Designing a small binder against a Noviherbaspirillum thioesterase

The site on this Noviherbaspirillum thioesterase posed a familiar chemical problem: its strand, helix and loop surfaces mixed charged, polar and hydrophobic groups. A binder had to displace water while compensating for the hydrogen bonds that water supplied. All structures and binding effects here were predicted, not measured, and could be wrong.

Target sequence: MEKNVYQYQYTVSWSDLDANVHMRNTGYLDYAAQTRFMYLKESGFTPADFKEAGIGPVIFSEQIAYHKEFHFLENFSVTMELGGLSEDGAKFIMVNRFYKADGRLAAEVATRGAWFNLADRRVGPPPQALNDALLRLPRTENFETL

Starting binder: GFDSARLRIEPLEDDGEERARVEISATDEDGKTYTLVFEGPAEPVLAFASRLSFSDVMEIIEEHMNN

The 67-residue starting binder, the first working design, had no reliable docked position. Mutations always refer to the binder, and target residues are identified as such.

I9S/A49Y changed the binder's first strand and first helix, where neither residue had an established contact. Carrying it, the binder was predicted to attach less firmly, so it was dropped. It remained undocked, leaving no contacts to explain the loss.

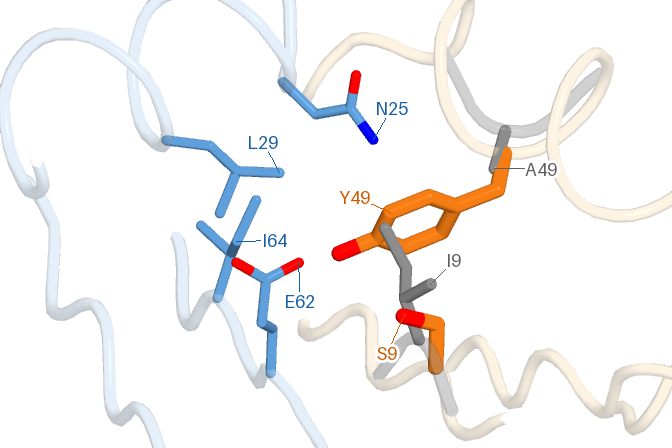
I9S/A49Y, with old side chains in gray, new ones in orange, and target N25, L29, E62 and I64 in blue. Here and below, any dashes link polar atoms that lie close in one sampled model; some don't hold up in repeat predictions, and the text doesn't count them.

R51K/S53P altered the first helix and following loop, also without known partners. In the model it weakened the interaction and was discarded. Again, no dependable arrangement emerged to interpret.

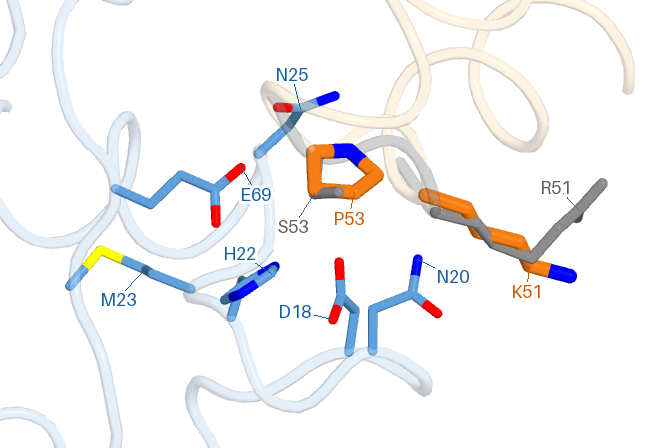
R51K/S53P with target D18, N20, H22, M23, N25 and E69.

S55Y replaced a second-helix serine with no assigned contact. Binding held about steady, per model. The tyrosine lay against target H22, apparently to little benefit, and was not kept.

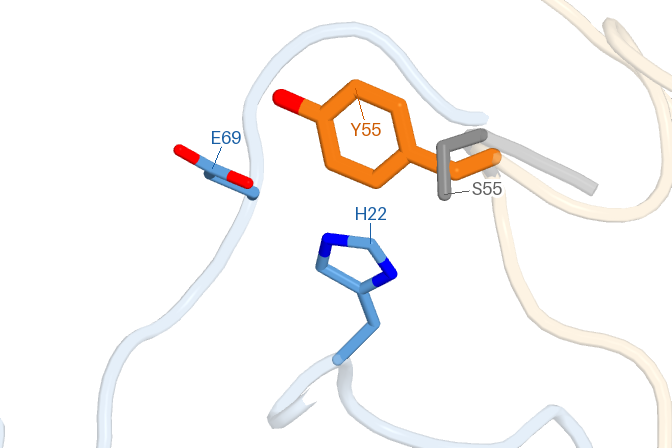
S55Y with target H22 and E69.

R6V replaced a first-strand arginine, likewise without a defined partner. The binder was expected to attach about as firmly as before. Valine rested on target Q63 and A65, but the working design stayed unchanged.

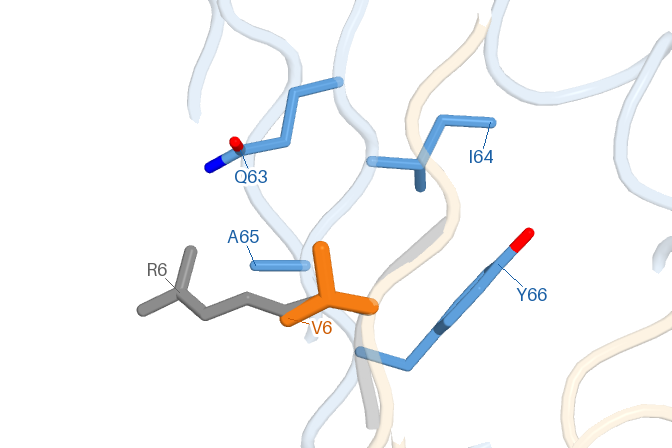
R6V with target Q63, I64, A65 and Y66.

A5M/A49G changed strand and helix alanines whose contacts were unknown. The pair weakened the computed interaction and was set aside. With the binder still unplaced, the cause was unclear.

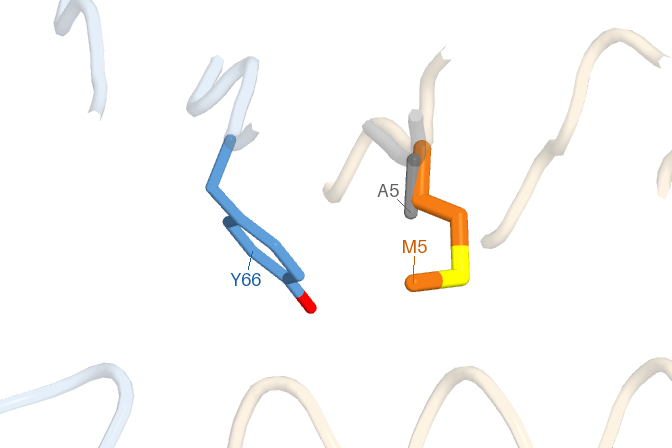
A5M with target Y66.

R8L/F54M changed the first strand and second helix, neither yet positioned on the target. Modelled binding rose, and this became the working design. L8 packed against target Q63, while M54 lay along target Y66, H67, K68 and E69. Flexible methionine may have fitted that stretch well, though either mutation could have driven the gain.

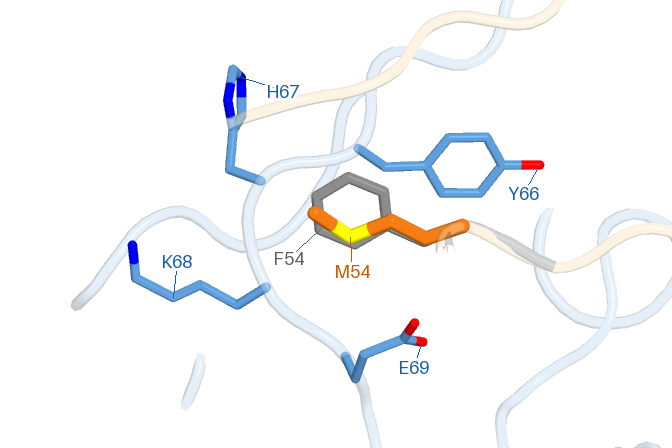
F54M with target Y66, H67, K68 and E69.

L7D/P11G changed two strand residues. L7 had packed on target N25 and I64 and shared a backbone hydrogen bond with the latter; P11 had grazed target I59, F60 and S61. The binder was predicted to attach far less firmly, and the pair was rejected. Reliable docking vanished, plausibly because aspartate put charge in a hydrophobic contact or glycine loosened the strand.

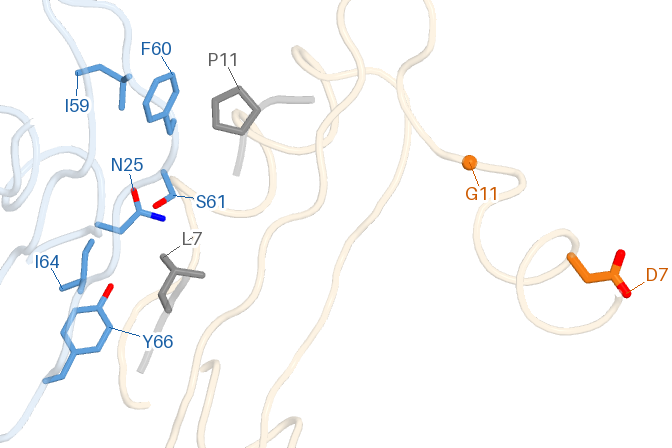
L7D/P11G laid onto the earlier design's pose, with target N25, I59, F60, S61, I64 and Y66.

I9Q replaced a strand residue whose backbone hydrogen-bonded to target E62. It greatly weakened the predicted interaction and was not retained. The binder again lost its docked position. Glutamine can make the same backbone bond, so that contact did not explain the result.

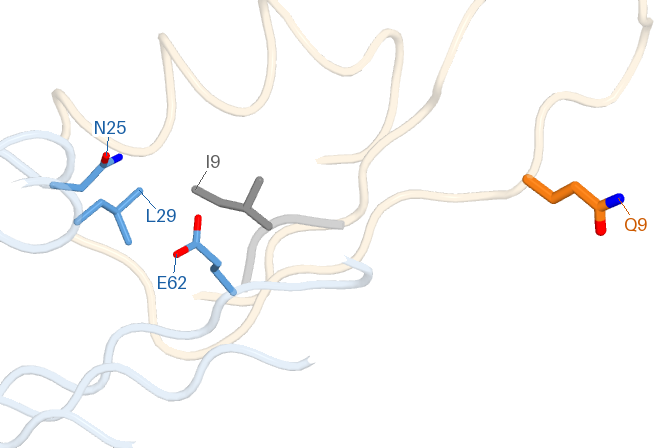
I9Q laid onto the earlier design's pose, with target N25, L29 and E62.

L7F/P11R revisited the leucine on target N25 and I64 and the proline skimming target I59 to S61. Binding rose, per model, and both mutations were kept. F7 preserved leucine's contacts and also reached target Y66. R11 gained a backbone hydrogen bond with target F60 and a salt bridge with target E62. Proline lacks a backbone NH, so replacing it may have extended strand pairing, although the larger ring at position 7 could also have helped.

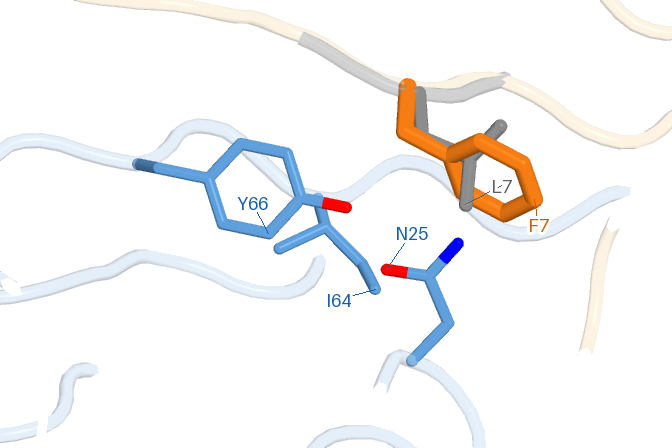
L7F with target N25, I64 and Y66.

R51E reversed a first-helix charge that had only brushed target R24. The binder was expected to attach more firmly, and this became the working design. E51 formed a salt bridge with that arginine. Because the mutation came alone, exchanging like charges for opposite ones was a well-supported explanation.

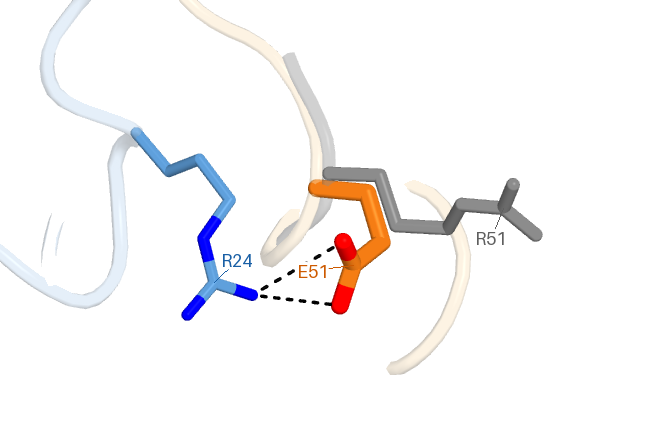
R51E with target R24.

S50G/M65L changed both helices. S50 had shared a backbone hydrogen bond with target T26, while binder M65 had no persistent contact. The pair strengthened the modelled interaction and was carried forward. G50 bonded to the backbones of target N25 and T26, perhaps because glycine allowed a closer approach. Binder E51 gained packing on target R24, and I9 lost packing on target E62. L65 stayed off the interface, though an indirect contribution remained possible.

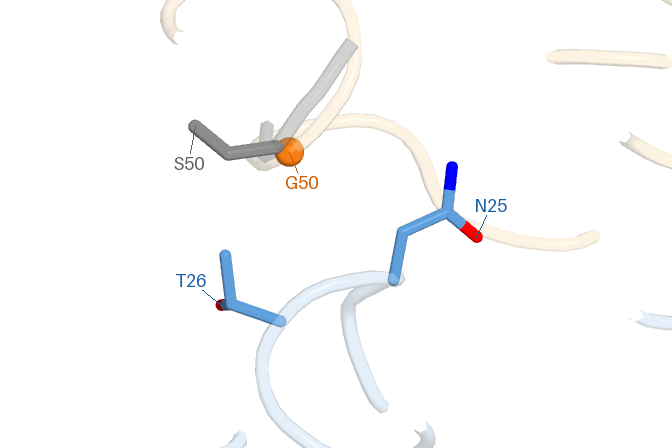
S50G with target N25 and T26.

I9Q/D56S changed the strand residue paired with target E62 and a second-helix aspartate near the similarly charged target D18. Predicted binding rose, and both were adopted. Q9 kept the backbone bond and added another hydrogen bond to target E62, while S56 had no lasting contact. Binder R6 shifted its packing from target Q63 to A65, and E51 lost its packing on target R24. Relieving repulsion probably helped. Since I9Q alone had fared badly earlier, either D56S outweighed its cost or the intervening mutations had made glutamine acceptable.

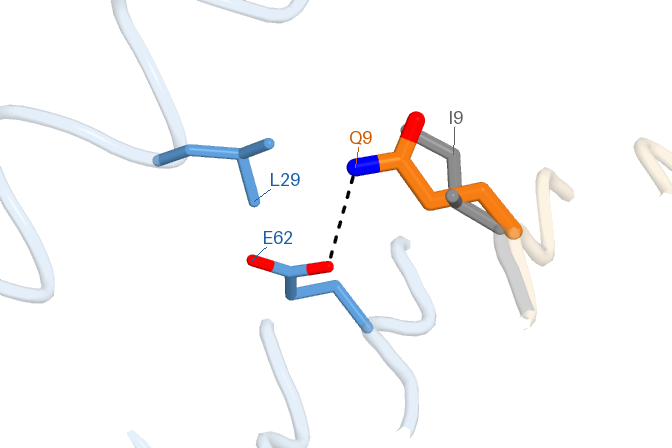
I9Q with target L29 and E62.

R6V/F48W replaced the strand arginine, now hydrogen-bonded to target Q63 and packed on target A65, and a first-helix phenylalanine without regular target contact. The binder was predicted to attach more firmly, and the pair joined the working design. V6 packed on both those target residues, while W48 made no consistent contact. Valine suits strands, but it had been neutral in the starting design, so the gain may have depended on tryptophan or the improved background.

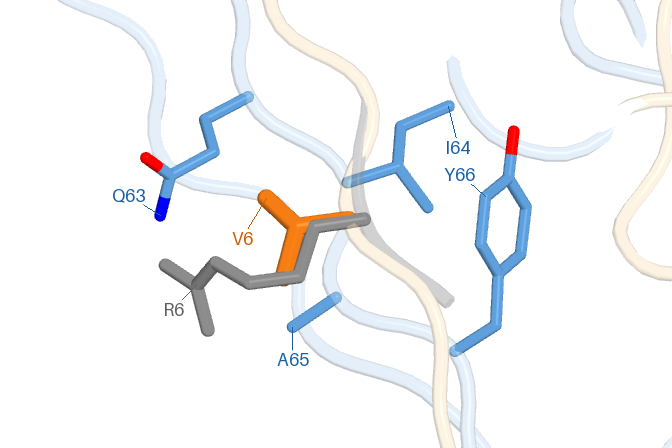
R6V with target Q63, I64, A65 and Y66.

R11I/S53I replaced the arginine bonded to target F60 and E62 and the loop serine hydrogen-bonded to target D18. It sharply weakened the computed interaction and was discarded. I11 kept the backbone bond but lost the salt bridge. I53 packed on target D18, H22 and R24, and binder S55 lost its hydrogen bond to target H22. Hydrophobic contact apparently could not replace these polar interactions.

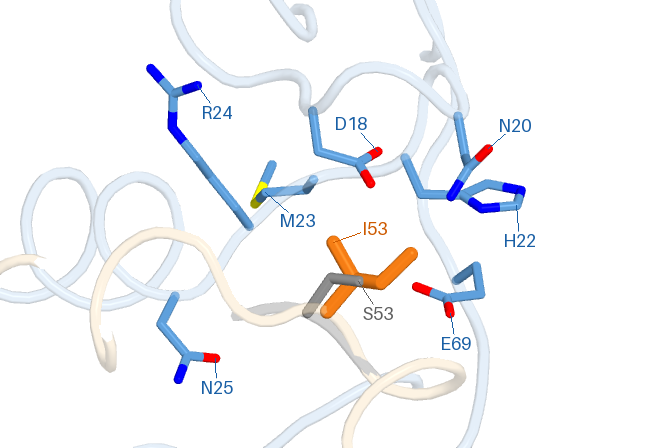
S53I with target D18, N20, H22, M23, R24, N25 and E69.

D3E/S55T changed a strand residue grazing target H67 and the helix serine bonded to target H22 and, through its backbone, to target E69. Binding held roughly steady, per model, and neither was kept. E3 remained marginal. T55 retained the backbone bond, traded the histidine bond for packing and added a hydrogen bond to target E69, seemingly an even exchange.

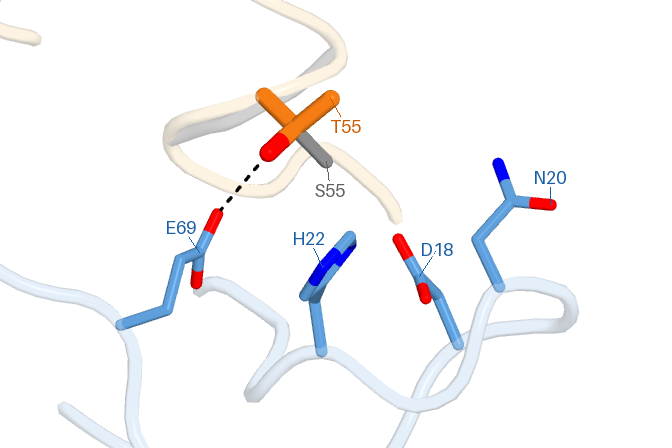
S55T with target D18, N20, H22 and E69.

L52G/S53Y altered the loop, where L52 had a backbone hydrogen bond with target N25 and S53 bonded to target D18. The binder was expected to attach much less firmly, so the working design stood. Neither new residue held a contact, G50 lost both backbone bonds, and F7 left target N25. New bonds from binder S55 to target D18 and binder E59 to target N20 did not compensate. Added flexibility or bulk probably displaced the loop.

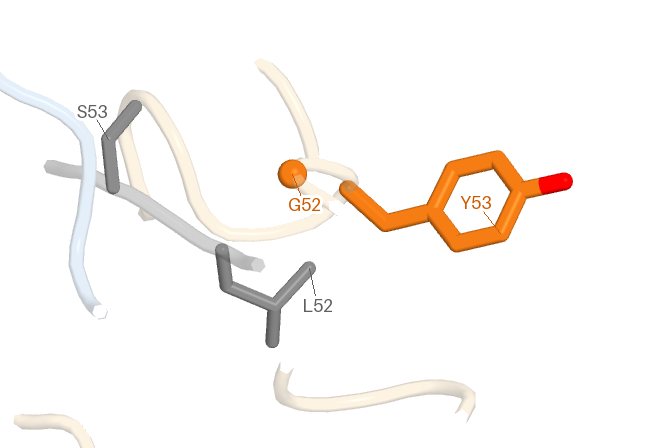
L52G/S53Y, with the old binder laid onto the new pose and no target residue close enough to draw.

A5M/E51Q replaced the strand alanine that packed and paired with target Y66 and the helix glutamate bridged to target R24. The pair greatly weakened the predicted interaction and was dropped. M5 kept alanine's contacts, but Q51 only brushed target D18 and R24. Binder Q9 traded its extra bond to target E62 for one to target N25, M54 left target K68, and binder S55 and E59 bonded to target N20. The missing salt bridge was the likeliest cause, although A5M had appeared in another losing pair.

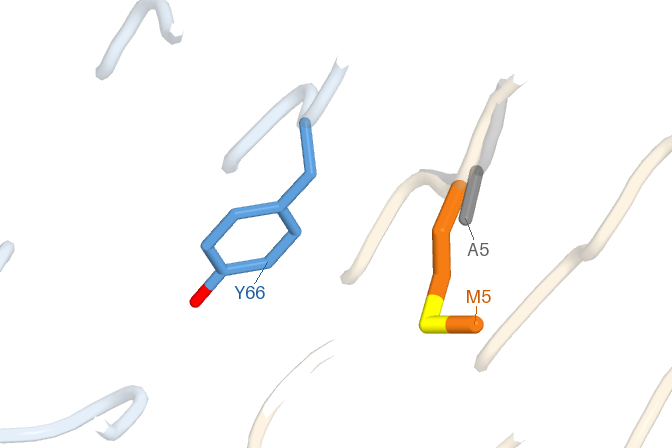
A5M with target Y66.

The best design overall was the one completed by R6V/F48W. It carried R6V/L7F/R8L/I9Q/P11R/F48W/S50G/R51E/F54M/D56S/M65L and was predicted to bind far better than the start, with a confidently modelled interface.

Final binder: GFDSAVFLQERLEDDGEERARVEISATDEDGKTYTLVFEGPAEPVLAWAGELSMSSVMEIIEEHLNN

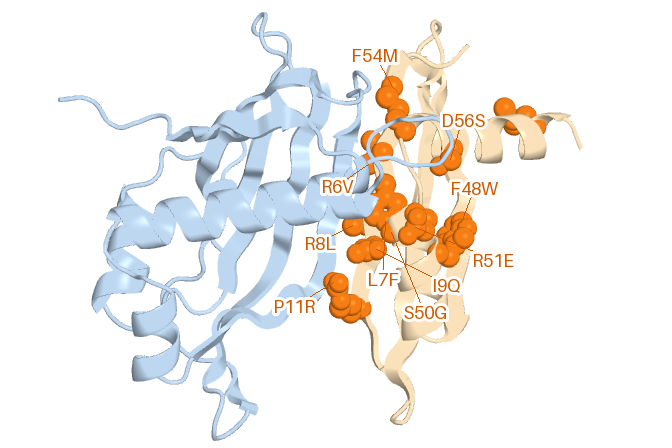
The whole final complex, with the target pale blue, the binder pale orange and side chains that differ from the start as orange spheres.

For this target, the predictions favored a binder strand whose positions 5, 7, 9 and 11 paired with the backbone of target Y66, I64, E62 and F60. That strand did best with alanine at 5, hydrophobic side chains at 6 and 8, an aromatic at 7 and arginine at 11 facing target E62. Glutamine at 9 depended on context.

Beside it, the predictions favored glycine at binder 50 and leucine at 52, presenting backbone to target N25 and, from 50, T26. They also favored an acid at 51 for target R24, serine at 53 for target D18, methionine at 54 along target Y66 to E69, and serine or threonine at 55. Changes to avoid, mostly judged from paired mutations, were an acid at 7 or 56, loss of charge at 11 or 51, glycine at 52, and proline or bulky side chains at 53.